Designing a minibinder against a Chitinophaga FHA domain

The target is an FHA domain-containing protein from Chitinophaga, and the sequence used here may be just one domain of it. The site is a patch of beta strands and neighbouring loops, with both nonpolar and polar side chains.

Target sequence: MEKIATPIGIRLTNKVTNRYFELKFFNAAHFGREKMGKSIFNDNSISRNHCMIKLIKDDYWVVDVGSTYGTFVEVDGEDIACTSLVQLQNGGTLKLATIPFLVEYIY

Starting binder, a helical protein of 74 residues: MTIRERLIEIFDELFSKLADRVGLGSLNASPEERALFRILHNMWSAIEDGDAAAALRYAEEFRRRLRELEEADQ

The predicted pose of the binder on its target:
Amino acid sequence: MEKIATPIGIRLTNKVTNRYFELKFFNAAHFGREKMGKSIFNDNSISRNHCMIKLIKDDYWVVDVGSTYGTFVEVDGEDIACTSLVQLQNGGTLKLATIPFLVEYIY
Amino acid sequence: MTIRERLIEIFDELFSKLADRVGLGSLNASPEERALFRILHNMWSAIEDGDAAAALRYAEEFRRRLRELEEADQ
Repeated sequence: MEKIATPIGIRLTNKVTNRYFELKFFNAAHFGREKMGKSIFNDNSISRNHCMIKLIKDDYWVVDVGSTYGTFVEVDGEDIACTSLVQLQNGGTLKLATIPFLVEYIY
Repeated sequence: MTIRERLIEIFDELFSKLADRVGLGSLNASPEERALFRILHNMWSAIEDGDAAAALRYAEEFRRRLRELEEADQ
């Protein structure tokens, strides 16, 4: 039986508070302190309009949209600034400012 | 097709143009390209707010600035 390669959504878990937010069936979404999922983004370092996540083919990609303290993807213990489109890894870490979020694809 | 659905199609077209320009996996978007991502964010926000006029204004601003970048590349 062939598996679905395209995710239907994303779960973001705040690794400090262990609270999570799920968003399903979206093409694009913007995230931040005053936007969708704000229950896990309630930290003063997180901008109101912080980043955008876009599904492209079978992967989610993130880009910073003018945040004060930046958006980063952690790869091998290093933070890659999301000044362009950066791929989110299933099981990887996304940082808004210094706040780490576990990224999980939903199938 | 609803107006919202048409605006989403326009957004996806413009996003794809920018993604093609910067290259998926590229870590080196120019300041001008980063500004274009911010315009797309503003367009998406306008679509979510149901403000079709604002969404179209952002789309036109995006097209104008992308044309300027393409002309500068020549």

The target's strands supply A28, H30, M52, K54, I56, W61 and V63, among others, while its loops add N27, N49, V65 and T83 to L85. All structures and binding effects here come from computation, not experiment. Each variant is compared with the baseline, the best design so far, and substitutions always refer to the binder.

What does L24M do? L24, in the loop after the binder's first helix, packs against target I56, W61 and L85. Prediction: the effect is strongly negative, and no reliable binding pose emerges. Methionine is also nonpolar, so the patch may need leucine's branched shape.

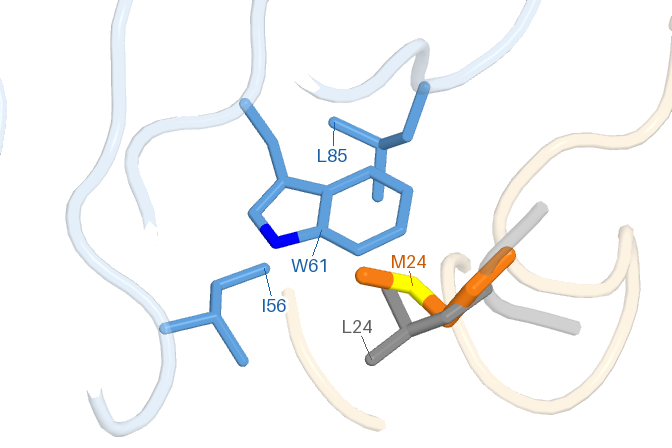
L24M beside target I56, W61 and L85, with the old side chain gray, the new one orange and target residues blue. In every panel, a dashed line is a polar contact in that particular model; a bond that most other predictions lack is treated as absent in the text.

What about L24E, which offers a carboxylate to the same nonpolar trio? Prediction: again a large negative effect, with no trustworthy pose. Burying a charge there would probably be costly.

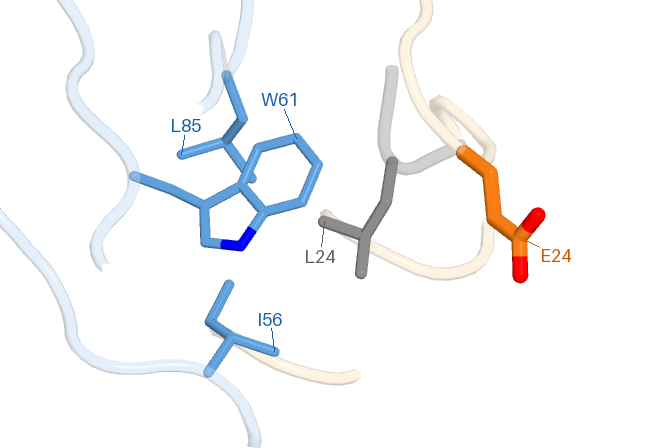
L24E laid onto the earlier design's pose, with target I56, W61 and L85.

How does H41Y fare? H41, on the second helix, hydrogen-bonds to target H30 and lies against H30, N49, M52 and V65. Prediction: the effect is strongly positive, and this variant becomes the baseline. Tyrosine keeps that packing, makes a backbone hydrogen bond with H30 and adds a bond to N49. Binder W44 picks up target N27, though binder F11 loses M52 and binder E48 loses its bond to H30. The longer ring likely fills the space while bringing a hydroxyl within reach of a polar partner.

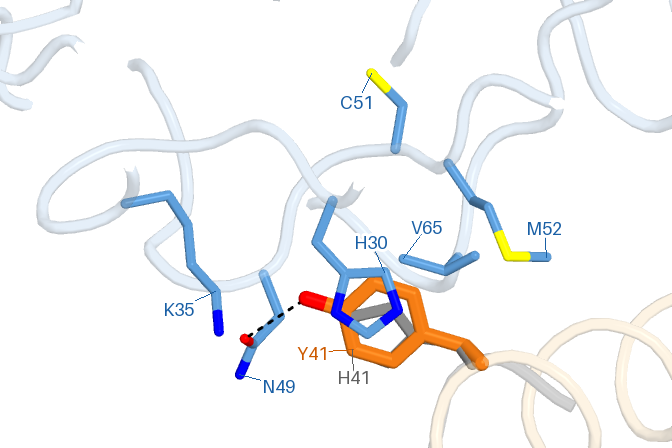
H41Y among target H30, N49, M52 and V65.

What happens with L24Y, which sets an aromatic ring where leucine meets target I56, W61 and L85? Prediction: the effect is negative. Tyrosine reaches the same residues, but binder R34 loses contact with target T83. The extra bulk may shift the surrounding interface.

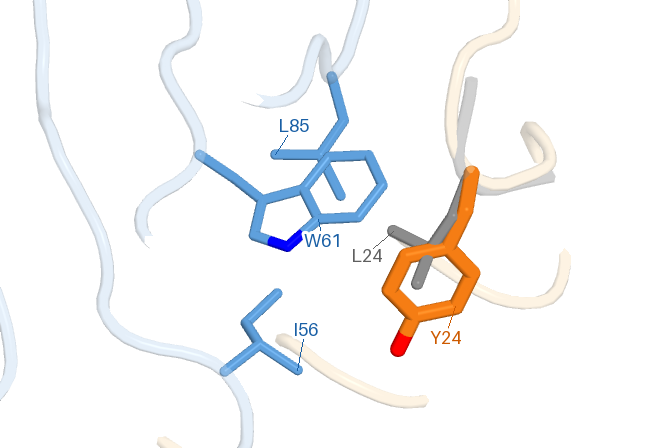
L24Y with target I56, W61 and L85.

What follows from R38E, a charge reversal at a second-helix residue resting on target V65? Prediction: a negative effect. Glutamate still touches V65, so the packing does not explain it. Repulsion from nearby target D64 is one possibility.

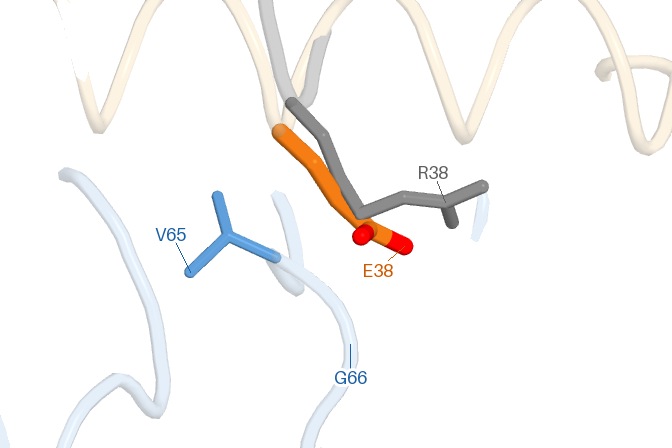
R38E near target V65 and G66.

What does Y41D change? Y41 covers target H30, N49, M52 and V65, and hydrogen-bonds with H30 and N49. Prediction: the substitution has a negative effect. Aspartate bonds to H30 but misses N49. Binder W44 gives up target N27, A28 and H30 for M52, and other new contacts apparently cannot make up for the missing ring.

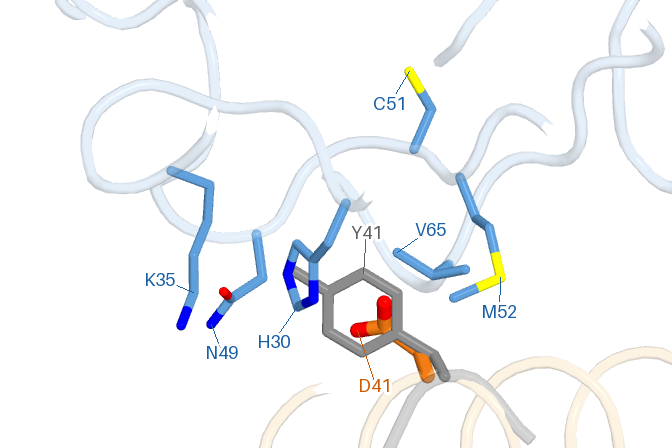
Y41D among target H30, N49, M52 and V65.

How does F11L + F15Y behave? Both sit on the first helix, F11 against target A28 and K54, and F15 against M52, K54 and L85. Prediction: strongly negative, with no dependable pose. Shrinking one side chain and adding a hydroxyl to the other could each spoil the packing, and this variant cannot separate them.

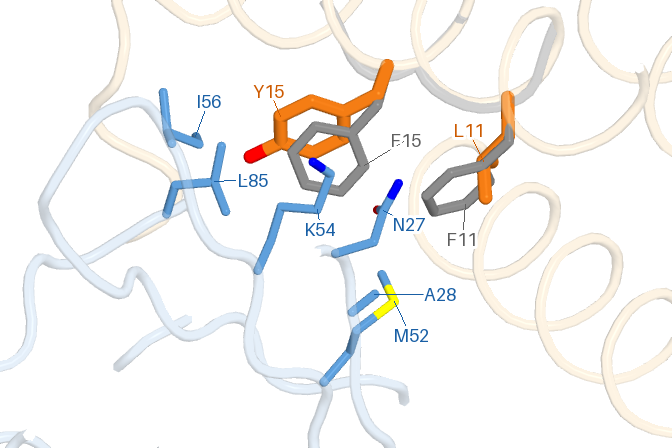
F11L + F15Y laid onto the earlier design's pose, with target A28, M52, K54 and L85.

What comes of S26A + R34Y? Loop residue S26 only grazes target S84 and L85, while R34 on the second helix leans on T83. Prediction: the pair has a large negative effect. Alanine remains marginal, and tyrosine adds hydrogen bonds to target D64 and G66. Despite these and other gains, binder F15 loses M52 and Y41 loses its backbone bond with H30. The new bonds may come at the expense of the central fit, though neither substitution is isolated.

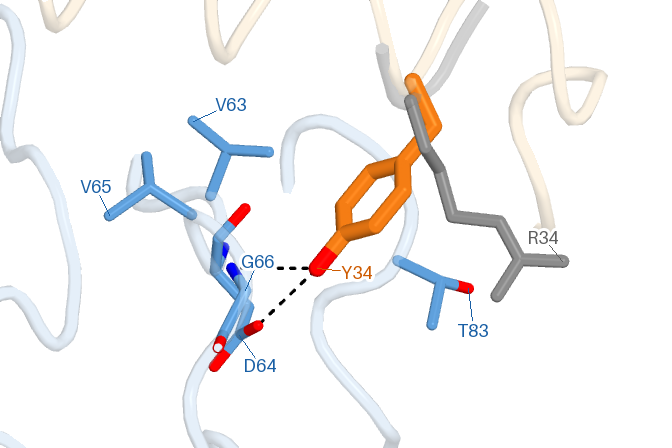
R34Y with target D64, G66 and T83.

And F15D + S45T? F15 packs against target M52, K54 and L85, and S45, on the second helix, just brushes H30. Prediction: the effect is strongly negative, and the model finds no convincing pose. Replacing a packed ring with a small charged group is the likelier cause, but threonine may contribute.

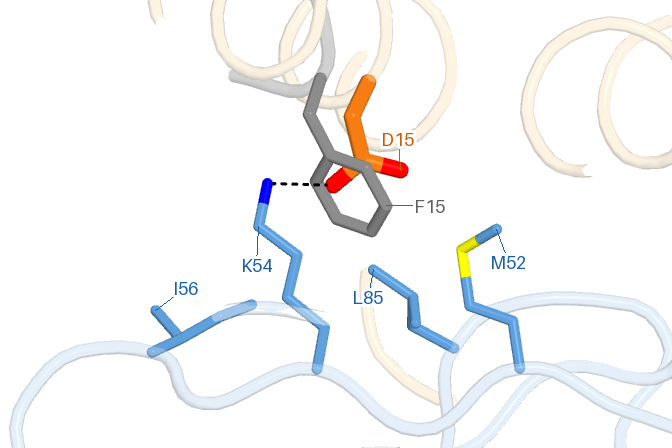
F15D facing target M52, K54, I56 and L85.

What does F11L do alone, at the contact with target A28 and K54? Prediction: a large negative effect, with the pose unresolved. This substitution is enough to account for the result of F11L + F15Y, leaving F15Y unjudged. Leucine may lack the reach and flat face needed here.

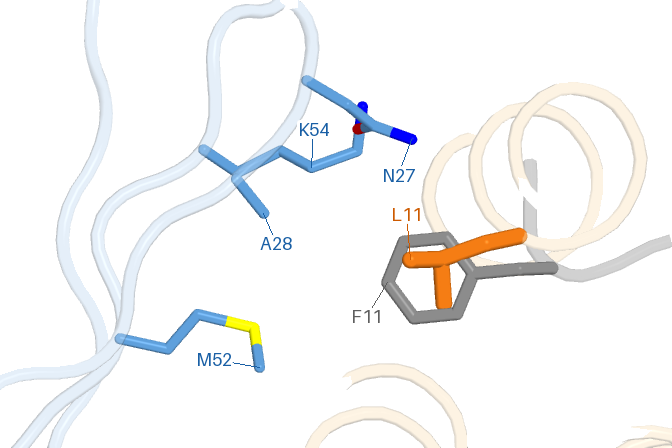
F11L near target N27, A28, M52 and K54.

How about I3E + L27N? I3, on the first helix, has no stable target contact, and loop residue L27 lightly touches target I80 and T83. Prediction: the effect is positive, and both substitutions enter the baseline. E3 stays clear of the target, while the binder's new N27 makes a backbone hydrogen bond with T83. Target S84 gains packing from binder V22 and F37 and a bond from S26. A better-seated loop is a plausible reason, although the credit belongs to the pair.

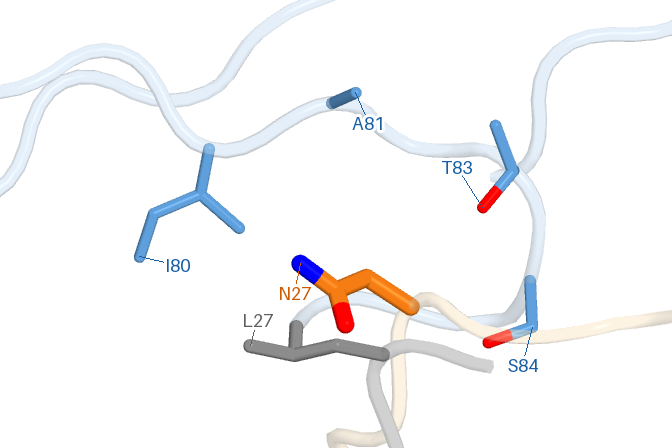
L27N beside target I80, T83 and S84.

What results from D12E + R67A? D12, on the first helix, hydrogen-bonds to target N27 and forms a salt bridge with K54. R67, on the third helix, has no lasting target contact. Prediction: the effect is about neutral, so the baseline stands. Glutamate preserves both interactions. Binder L24 gains target I56, while V22 and F37 lose S84.

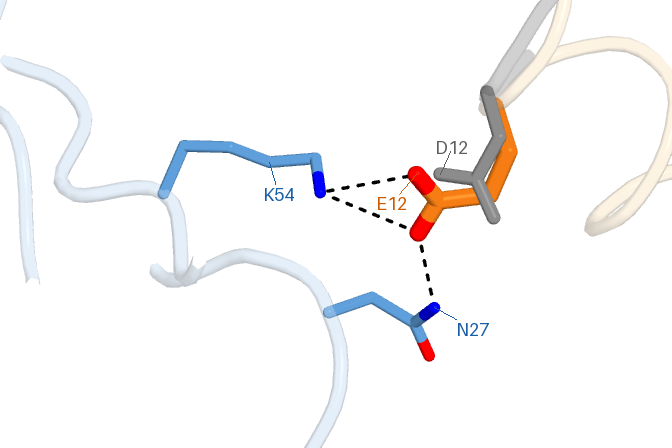
D12E, from D12E + R67A, with target N27 and K54.

What does D12E do by itself, opposite target N27 and K54? Prediction: essentially no change, and it is not carried forward. The hydrogen bond and salt bridge persist, though some contacts with target S84 drop away. The carboxylate seems to matter more than its length, and R67A evidently made little difference.

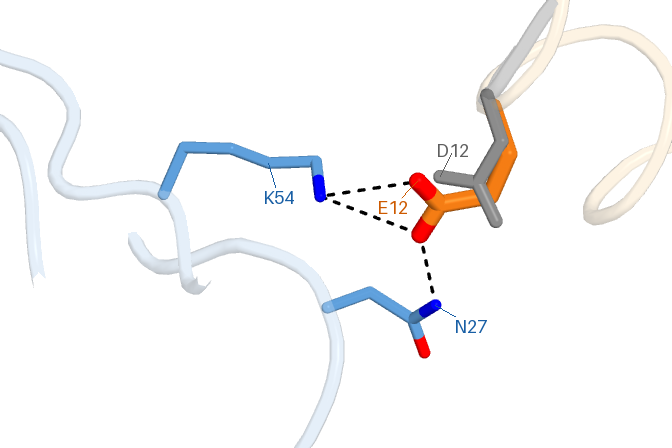
D12E alone, with target N27 and K54.

What is the effect of N42D, at a second-helix position with no consistent target contact? Prediction: positive, making this the new baseline. Aspartate has no consistent contact either, so the contacts leave the gain unexplained.

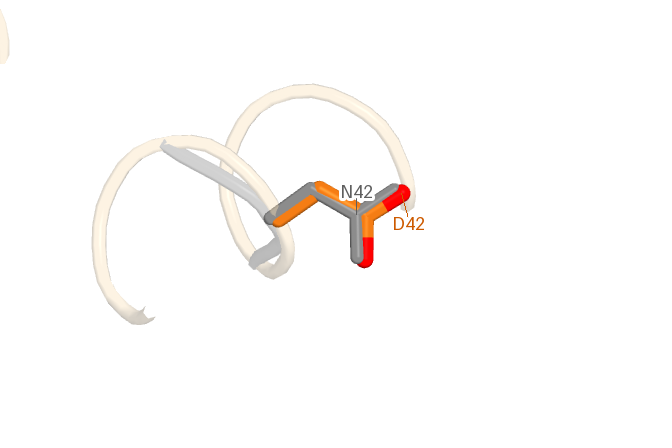
N42D, with no target residue close enough to draw.

How does I8E + L24I turn out? I8, on the first helix, skims target N27, and L24 now packs against W61 and L85. Prediction: the effect is strongly negative. E8 still only skims N27. Isoleucine keeps W61 but loses L85, and binder S45 loses a hydrogen bond to H30. Branching nearer the backbone may fit poorly, in keeping with the other substitutions at 24, but I8E could share the blame.

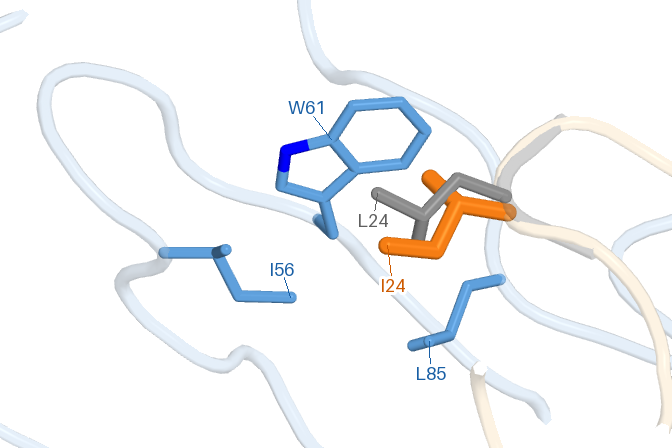
L24I with target I56, W61 and L85.

What about G23T, at a loop glycine in faint contact with target S84? Prediction: the effect comes out negative. Threonine is no more engaged, and S84 loses its packing with binder V22 and F37 and a bond from S26. Glycine may permit a backbone turn that threonine resists.

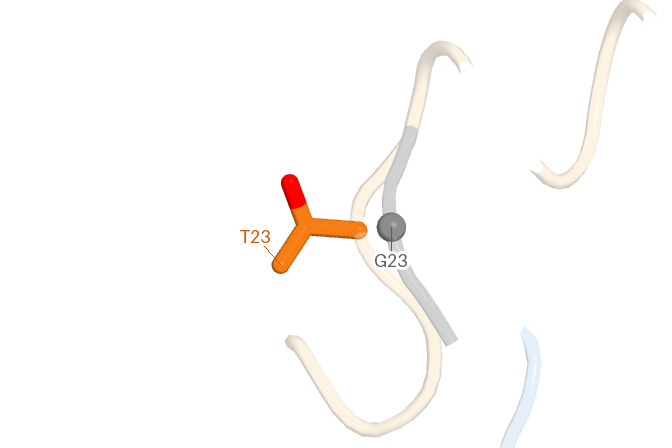
G23T, with no target residue close enough to draw.

What happens with Y41T, where tyrosine spans target H30, N49, M52 and V65 and bonds with H30 and N49? Prediction: a strongly negative effect. Threonine retains only packing with H30 and V65. Binder F11 and W44 take up M52, but as with aspartate, a short side chain seems unable to stand in for the ring.

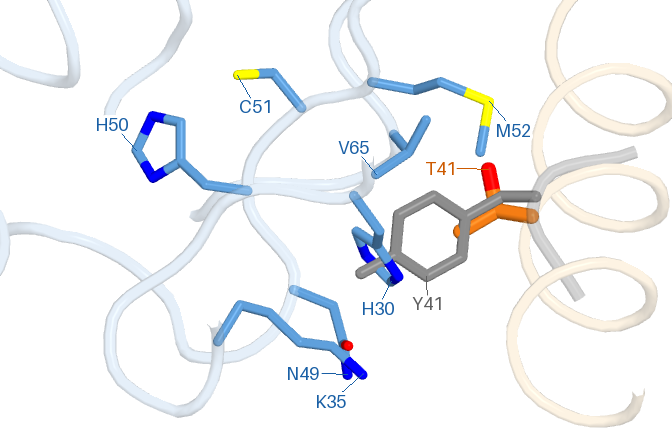
Y41T among target H30, N49, M52 and V65.

What does F11Q do to the ring's contact with target A28 and K54? Prediction: the effect is negative and large. Glutamine hydrogen-bonds to K54 but gives up the packing, and binder V22 loses target S84. Together with F11L, this suggests that the aromatic surface is what counts.

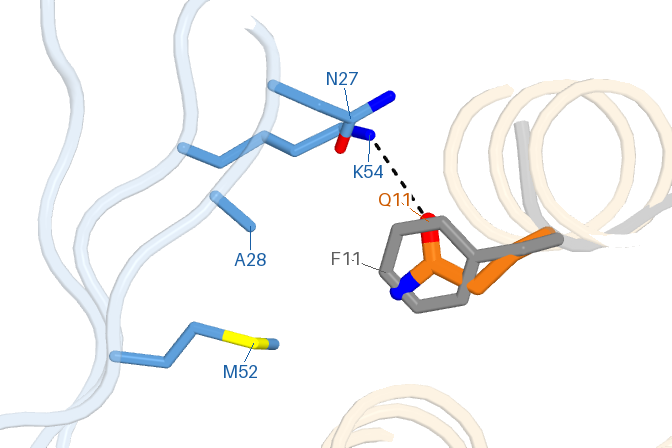
F11Q near target N27, A28, M52 and K54.

The best design overall carries I3E + L27N + H41Y + N42D. Its predicted binding is far better than that of the starting design, and its interface is modelled with confidence.

Final sequence: MTERERLIEIFDELFSKLADRVGLGSNNASPEERALFRILYDMWSAIEDGDAAAALRYAEEFRRRLRELEEADQ

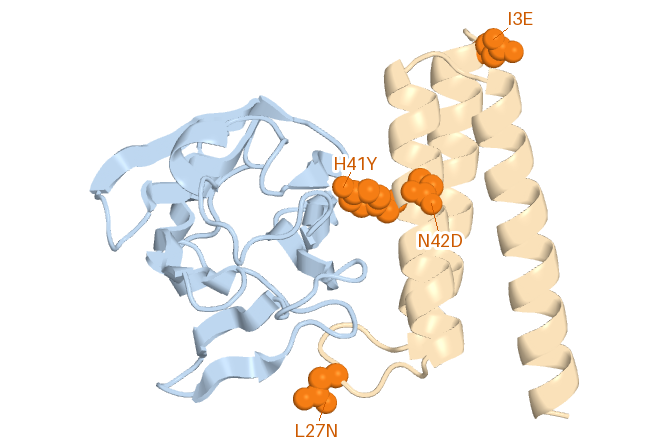
The final complex, with the target pale blue, the binder pale orange and side chains that differ from the start as orange spheres.

What does this target want from a binder? The predictions favor tyrosine at binder position 41, covering target H30, M52 and V65 and bonding to N49. They favor phenylalanine at 11 against A28 and K54, leucine at 24 against W61 and L85, and, on less direct evidence, phenylalanine at 15. Either acid serves at 12, opposite K54. Binder F37 and W44 also pack at the interface but were never varied.

Around target T83 to L85, the predictions favor a hydrogen-bonded binder loop with glycine at 23 and asparagine at 27, the latter tested only alongside E3. They also prefer arginine to glutamate at 38, and aspartate to asparagine at 42. They argue against short side chains at 41, even conservative swaps at 11 and 24, charges in nonpolar patches, and trading established packing for a new hydrogen bond.